# Designing a nanobody against 4a-hydroxytetrahydrobiopterin dehydratase

The target is 4a-hydroxytetrahydrobiopterin dehydratase from a Nitrospirota bacterium.

Target sequence: METAMDSGWIESGSAIEREFTFSSYLDGAKFAATVAEKAEEVAHHPDIVIGYKKVKIITTTHDRGDTVTQKDINLANEIDTLYQAG

Starting nanobody, numbered sequentially rather than by an antibody scheme: QVQLQESGGGLVQPGGSLRLSCAASGSIFRIGIMGWYRQVPGKERELVATIFRDDNTDFADSARGRFTISRGNAKNTVYLQMNNLKPEDTAVYYCWSLSRGPDGGQTWGQGTQVTVSS

Co-folded model of the target and the binder:
Amino acid sequence: METAMDSGWIESGSAIEREFTFSSYLDGAKFAATVAEKAEEVAHHPDIVIGYKKVKIITTTHDRGDTVTQKDINLANEIDTLYQAG
Amino acid sequence: QVQLQESGGGLVQPGGSLRLSCAASGSIFRIGIMGWYRQVPGKERELVATIFRDDNTDFADSARGRFTISRGNAKNTVYLQMNNLKPEDTAVYYCWSLSRGPDGGQTWGQGTQVTVSS
């Protein structure tokens, strides 16, 4: 199990982001939909970029001038849990 | 790669205080976000406190008002001051950081045990 925790979320510009990998394109798309459902539940919405067998999630808090806040850290933790369950 | 070293854990009586320290080393990239998680065996890690790149701080509800988080002068060390400790604060406390660049990313320390017991 290569360094999944060490290669997880990174700070990029005024956001945090993580790229998740999948065995198929469809599994990535299903994950993205699950993340979108969580975002609606917590009322905090990331950018979700679906690539070939990869999904990149980018989150920042816009109403603070686009900066990382606790909302972003909390969402990232929820997303990690969703990924590990899938 | 970034490495984190925690210290300051131990045994303390209810109502007591501890100060945890976390020093970052390794990677040449600046660390902007640091914080603390804690974990009781058999449960998921819980975010306790965060200090952001702009030095704003935030806390879990269970810690708010009792704990403070601050940075050292070099900005690659953080401290968690824990006051009025309760038995339910007993856990392994993990320093955590998020940084930029190819050597950056998410990093965890090895953990330090905090035990609150009479």

All structures and outcomes here are computed predictions, not laboratory measurements.

## Candidate 1: G105H+T107H

Relative to the starting design, our first baseline, G105H+T107H makes the nanobody a poorer predicted binder. In CDR3, Gly105 only grazes target Trp9 and Ile10, and Thr107 has no consistent contact. With both histidines, the binder cannot be placed reliably. The loop may struggle to accommodate two rings, but neither substitution can be blamed individually. The baseline stays.

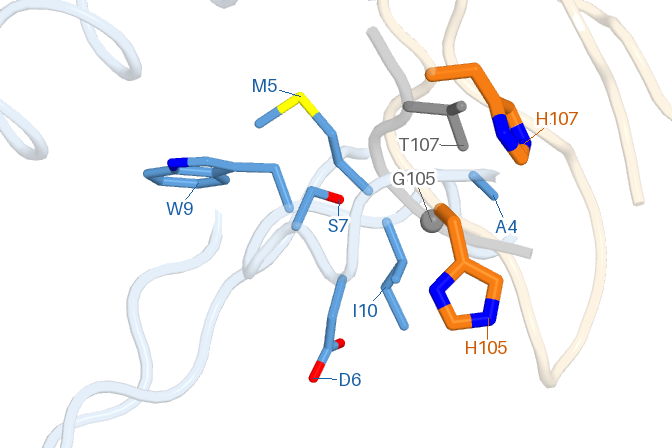
G105H+T107H near target Met5, Trp9 and Ile10, with old side chains in gray, new ones in orange and target residues in blue. The close-ups each come from a single predicted structure, whose polar contacts are dashed; a bond that most other predictions lack is treated as absent in the text.

## Candidate 2: R30S+F52Q+S99P

Predicted binding after R30S+F52Q+S99P is improved. In CDR2, Phe52 lies against target Val68, Thr69 and Ile73, whereas Gln52 sits against Thr67 and Val68 and hydrogen bonds to the Val68 backbone, which a phenyl ring cannot do. In CDR3, Pro99 keeps serine's backbone bond to target Glu11 and may stiffen the loop. CDR1 position 30 has no lasting contact either way.

The pose shifts. Binder Ile33 and Arg53 gain backbone hydrogen bonds to target Glu11, and binder Asn56 bonds to target Thr67, while framework Tyr37 and Leu47 let go of target Asn77 and Ile73, respectively. The credit belongs to the set, and all three carry forward.

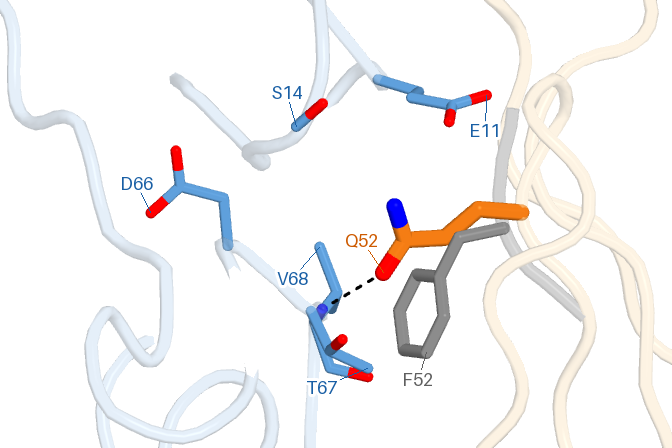
F52Q near target Thr67 and Val68, with the old binder laid onto the new pose.

## Candidate 3: D54N

Incorporating D54N is predicted to boost affinity. Asp54 in CDR2 hydrogen bonds to target Ser14, which Asn54 only brushes, but neighboring binder Arg53 now rests against target Glu11. Removing a negative charge near that glutamate may be worth more than the lost bond. Asn54 joins the baseline.

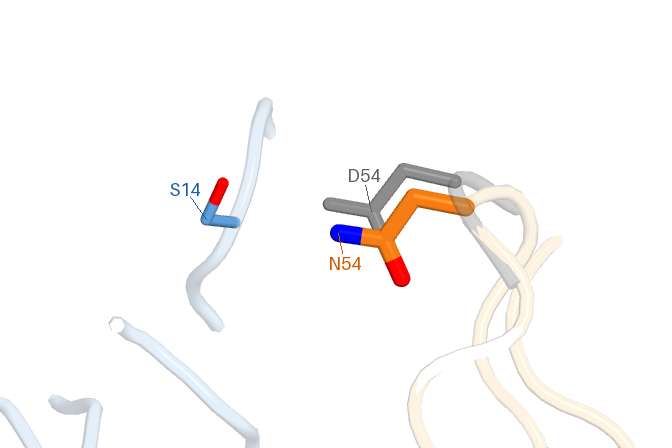
D54N beside target Ser14.

## Candidate 4: R53G

The modelled interaction between the target and the R53G variant is essentially unaffected. Glycine gives up arginine's packing against target Glu11 but keeps the backbone hydrogen bond, suggesting that the main chain does the useful work at this CDR2 position. The baseline retains Arg53.

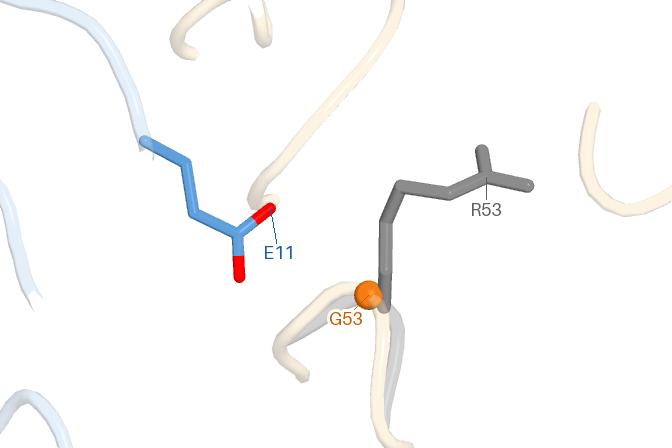
R53G beside target Glu11.

## Candidate 5: Q52Y+R53K+Q106I

Relative to the baseline, Q52Y+R53K+Q106I makes the nanobody a far poorer predicted binder. No dependable pose emerges, so only the old contacts offer clues. Binder Gln52 bonds to the target's Val68 backbone, and Gln106 in CDR3 bonds to target Thr3 and the Met5 backbone. Isoleucine has no polar side-chain group, and tyrosine has a very different shape from glutamine, so both sites may be disrupted. All three substitutions are dropped.

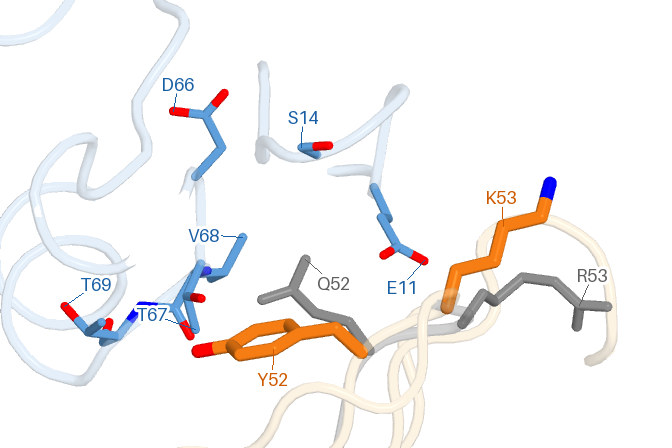
Q52Y+R53K near target Glu11, Thr67 and Val68, with the variant laid onto the earlier pose.

## Candidate 6: T57I+D58L+Q106D

Computed binding after T57I+D58L+Q106D is sharply reduced. In the baseline's CDR2, Thr57 makes a backbone bond to target Arg64. Binder Asp58 forms a salt bridge with that arginine, lies against target Thr69 and bonds to the Gln70 backbone. Leucine can supply neither polar interaction, while Asp106 brings a shorter, charged side chain to the spot by target Met5. These are plausible costs, but the variant has no reliable pose to check them in. Nothing is kept.

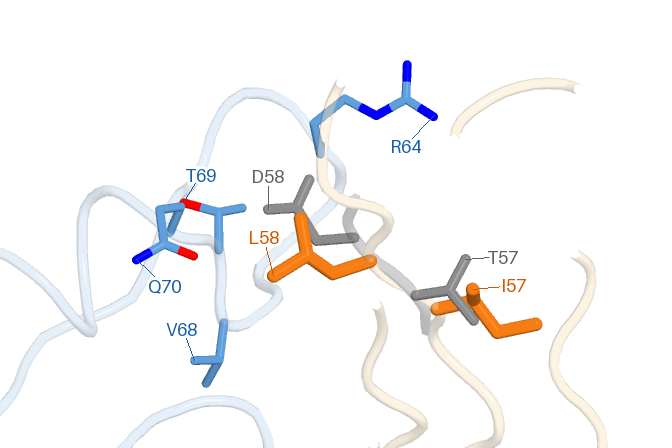
T57I+D58L near target Arg64, Thr69 and Gln70.

## Candidate 7: G32P+D58N+G104P

Incorporating G32P+D58N+G104P is expected to reduce affinity greatly. Gly32 in CDR1 lightly contacts target Glu11, and Gly104 in CDR3 skims target Ser7, Trp9 and Ile10. Prolines may forbid the backbone shapes these glycines adopt, and Asn58 lacks the charge that pairs with target Arg64. Any of these could explain why the variant finds no convincing placement. The baseline stands.

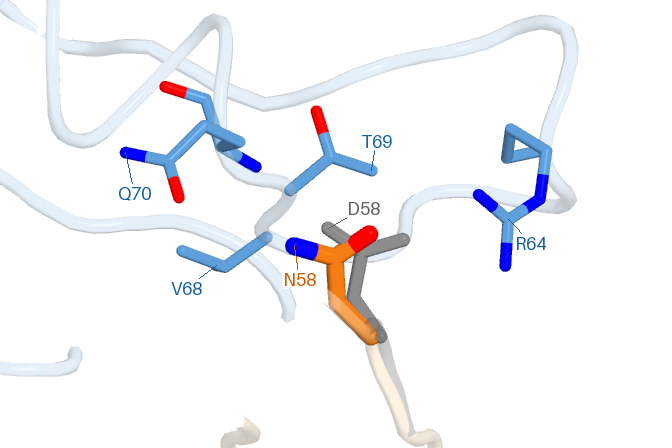
D58N near target Arg64, Thr69 and Gln70, with the variant laid onto the earlier pose.

## Candidate 8: F29S+G101Y

The predicted interaction with the target benefits from F29S+G101Y. CDR1 position 29 has no stable contact before or after, and Tyr101 in CDR3 only grazes target Ile10, as glycine does. The new contact is next door, where binder Pro102 settles against Ile10. Replacing a flexible glycine may favor that loop shape, although the two substitutions are not separated here. Both enter the baseline.

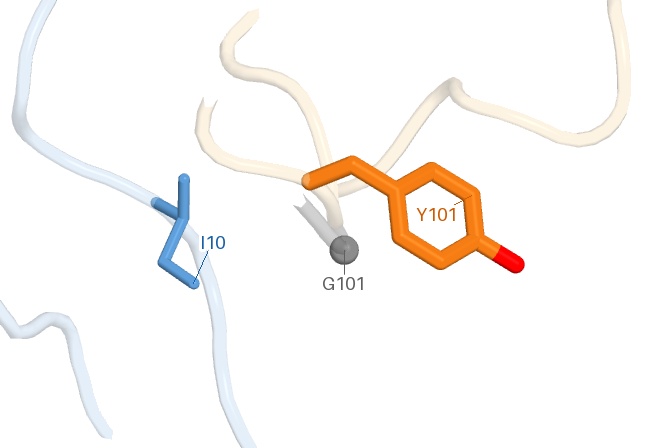
G101Y beside target Ile10.

## Candidate 9: Q52L+R53K+R100K

Compared with the baseline, Q52L+R53K+R100K gives a poorer predicted binder. Leu52 contacts target Glu11, Ser14 and Val68 but lacks glutamine's bond to the Val68 backbone. Both lysines keep the contacts of the arginines they replace. Binder Thr50 and Asn54 gain hydrogen bonds, while Asn56 and Asp58 lose theirs to target Thr67 and Gln70. That trade appears unfavorable, and the set is discarded.

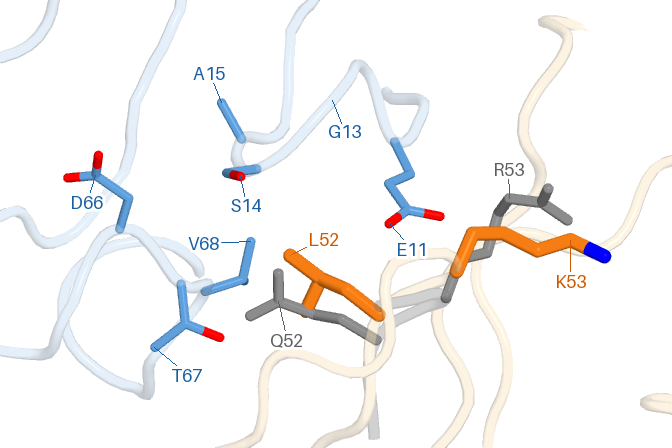
Q52L+R53K near target Glu11, Ser14, Thr67 and Val68.

## Candidate 10: Q52Y+P99N

Predicted binding after Q52Y+P99N is much reduced. The variant has no trustworthy pose. Tyrosine probably cannot reproduce Gln52's bond to the target's Val68 backbone, and Asn99 may loosen the stretch of CDR3 that pairs with target Glu11. Neither is retained.

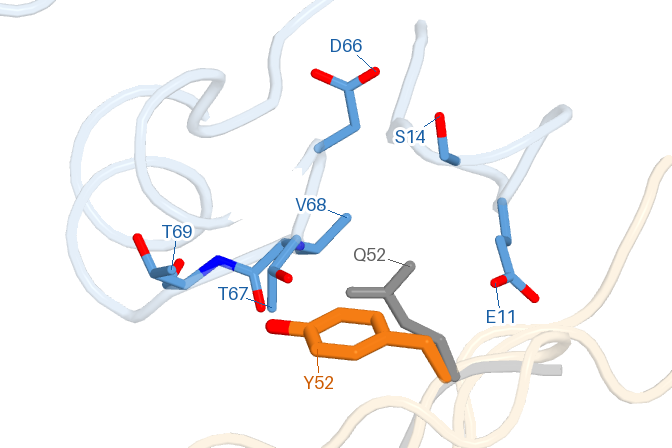
Q52Y near target Thr67 and Val68, with the variant laid onto the earlier pose.

## Candidate 11: Q52F+Y101G

Incorporating Q52F+Y101G, which restores two starting residues, is predicted to cut affinity severely. The binder adopts a different pose, with Phe52 back against target Val68, Thr69 and Ile73 and no longer bonding to the backbone. Gly101 loses the light contact with target Ile10. Pro99 is still present, so it seems insufficient to hold the newer pose. The baseline is unchanged.

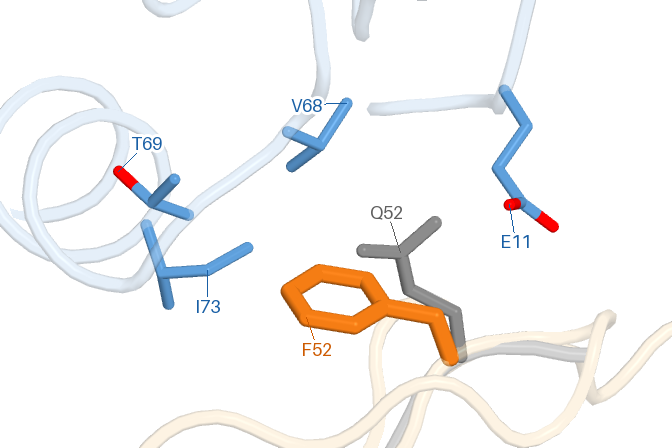
Q52F near target Val68, Thr69 and Ile73, with the old binder laid onto the new pose.

## Candidate 12: Q52L+P99S

The modelled interaction suffers badly with Q52L+P99S. Leu52 lies against target Ser14, Thr67 and Val68 without glutamine's hydrogen bond, while Ser99 preserves the backbone pairing with target Glu11. Despite new contacts from binder Arg45, Leu47 and Thr50, the bonds from binder Ile33 and Arg53 to target Glu11 disappear, as does Asn56's bond to target Thr67.

The drop exceeds that of candidate 9, which also has Leu52. This hints that proline's rigidity matters, though the other substitutions differ too. Neither change is kept.

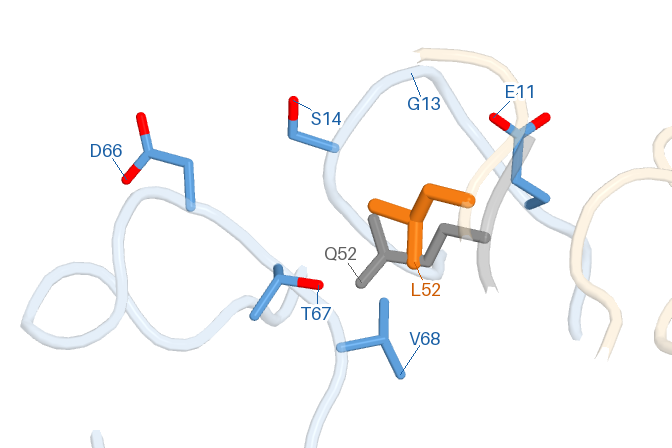
Q52L near target Ser14, Thr67 and Val68.

## Candidate 13: Q52E

Relative to the baseline, Q52E makes the nanobody a much poorer predicted binder. The variant cannot be positioned with any certainty, but this single substitution is informative. Glutamate has nearly glutamine's shape, yet it cannot donate a hydrogen bond to a backbone carbonyl such as that of target Val68. It also brings negative charge near target Glu11 and Asp66. Either effect could explain the loss, and Gln52 stays.

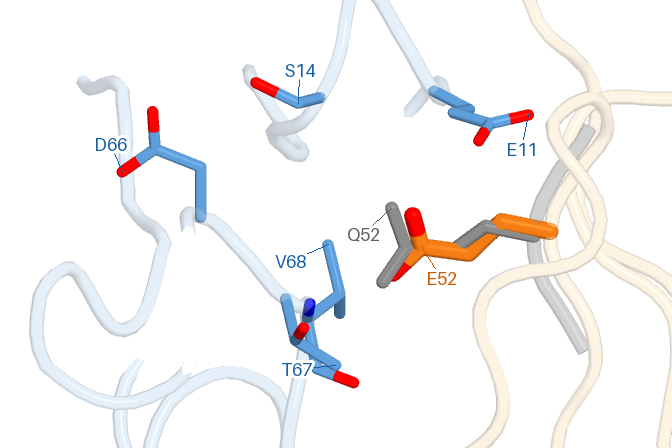
Q52E near target Glu11, Asp66 and Val68, with the variant laid onto the earlier pose.

## Candidate 14: R100Q

Computed binding after R100Q is about the same. Both side chains at this CDR3 position only skim target Ile10 and Glu11, so the positive charge seems dispensable in this pose. Framework Trp108 picks up a contact with target Thr3 without evident benefit. The baseline keeps Arg100.

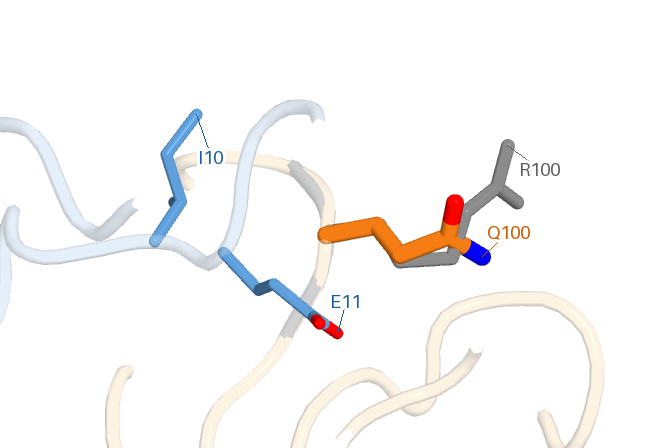
R100Q beside target Ile10 and Glu11.

## Candidate 15: Q52F+P99T+Y101G

Incorporating Q52F+P99T+Y101G is expected to lower affinity steeply. This repeats candidate 11 and also removes the proline paired with target Glu11, and now no credible pose is found. Losing Gln52's bond to target Val68 while making CDR3 more flexible is a reasonable explanation. None of the three carries forward.

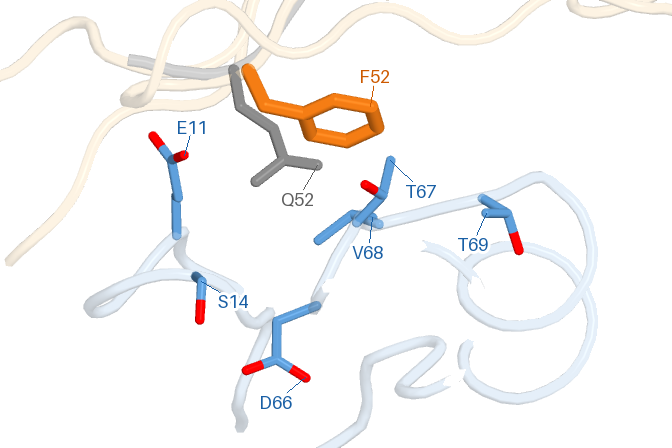
Q52F near target Thr67, Val68 and Thr69, with the variant laid onto the earlier pose.

## Candidate 16: I33V

The predicted interaction between the target and the I33V variant suffers heavily. Ile33 in CDR1 touches both target Glu11 and Val68, and bonds to Glu11 through its backbone. Valine, just one carbon smaller, retains only the packing against Glu11. Isoleucine's extra reach apparently bridges the two target segments and helps position the backbone. Ile33 remains.

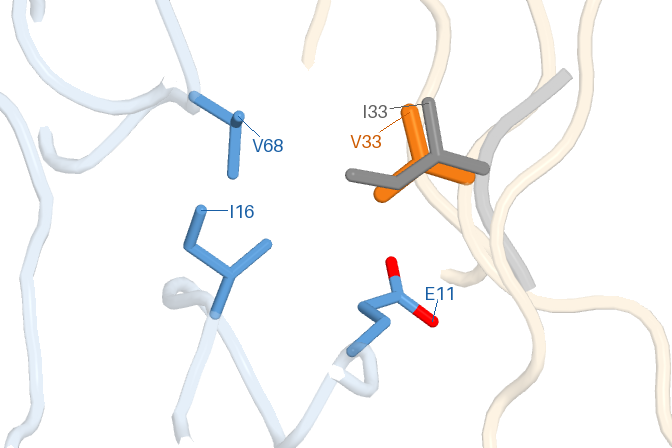
I33V near target Glu11, Ile16 and Val68.

## Candidate 17: G105Q

Relative to the baseline, G105Q makes the nanobody a better predicted binder. Gly105 in CDR3 brushes target Ser7, while Gln105 has no persistent contact, so the gain looks indirect. Binder Trp96 now meets target Ala4, binder Gln106 bonds to the target's Asp6 backbone, and framework Trp108 rests on target Glu2.

Glutamine may steer the loop toward the target's N-terminal segment. Candidate 1, which includes His105, cautions against assuming that any replacement for glycine would do. Gln105 joins the baseline.

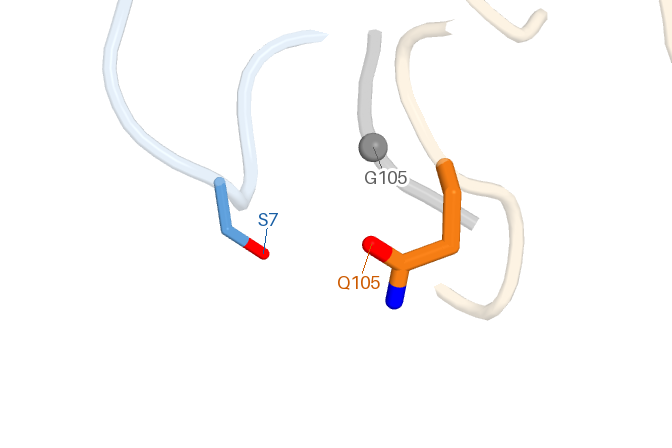
G105Q near target Ser7.

## Candidate 18: N54Y

Predicted binding after N54Y is reduced. Asn54 lightly touches target Ser14, whereas Tyr54 finds no steady partner. Binder Gln52 gains a bond to the target's Gly13 backbone but leaves Thr67, and binder Ile33 and Arg53 lose their backbone bonds to target Glu11. The bulky ring may displace CDR2 and its neighbors. Asn54 is retained.

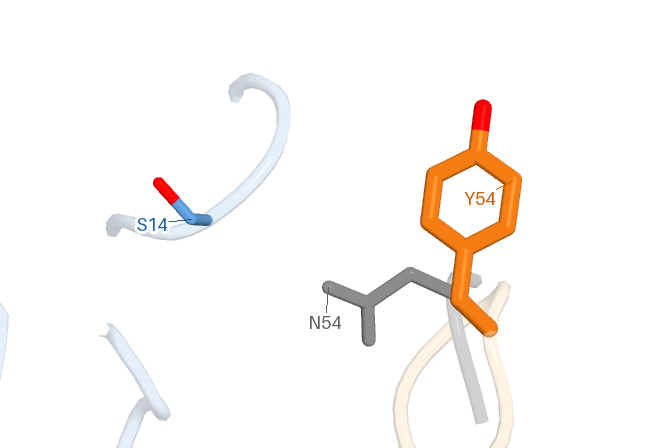
N54Y near target Ser14.

## The resulting design and what this target wants

The best design overall is candidate 17, which carries F29S+R30S+F52Q+D54N+S99P+G101Y+G105Q. It is predicted to bind far better than the starting nanobody, with a confidently modelled interface.

Final sequence: QVQLQESGGGLVQPGGSLRLSCAASGSISSIGIMGWYRQVPGKERELVATIQRNDNTDFADSARGRFTISRGNAKNTVYLQMNNLKPEDTAVYYCWSLPRYPDGQQTWGQGTQVTVSS

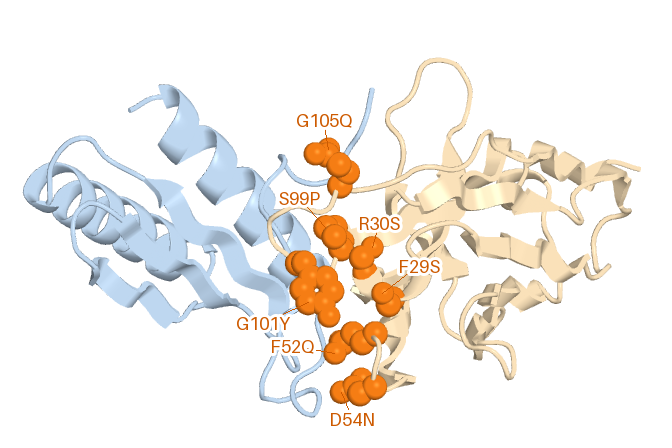
The whole final complex, with the target in pale blue, the binder in pale orange and side chains that differ from the start as orange spheres.

The predictions favor a binder that holds both the target strand around Glu11 and the target stretch from Arg64 to Gln70. Binder Ile33 spans the two and appears to need its full length. Position 52 favors glutamine, a neutral amide that can bond to the target backbone. Binder Asn56 and Asp58 extend that polar network, with the aspartate pairing with target Arg64, although neither is tested alone.

In CDR3, the favored design has Pro99 pairing with the target's Glu11 backbone, and hydrophobic Leu98 against target Met5, Trp9, Ile10 and Ile16. Binder Trp96, Gln106 and framework Trp108 hold the target's N-terminal segment. Binder Tyr101 and Gln105 may help through loop shape, while the arginine side chains at binder positions 53 and 100 each seem optional.

The predictions argue against shortening binder Ile33, putting an acidic or hydrophobic residue at 52, or choosing aspartate or tyrosine over asparagine at 54. Combinations that remove Asp58, Pro99 or Gln106 also fare poorly, so those side chains are best left in place.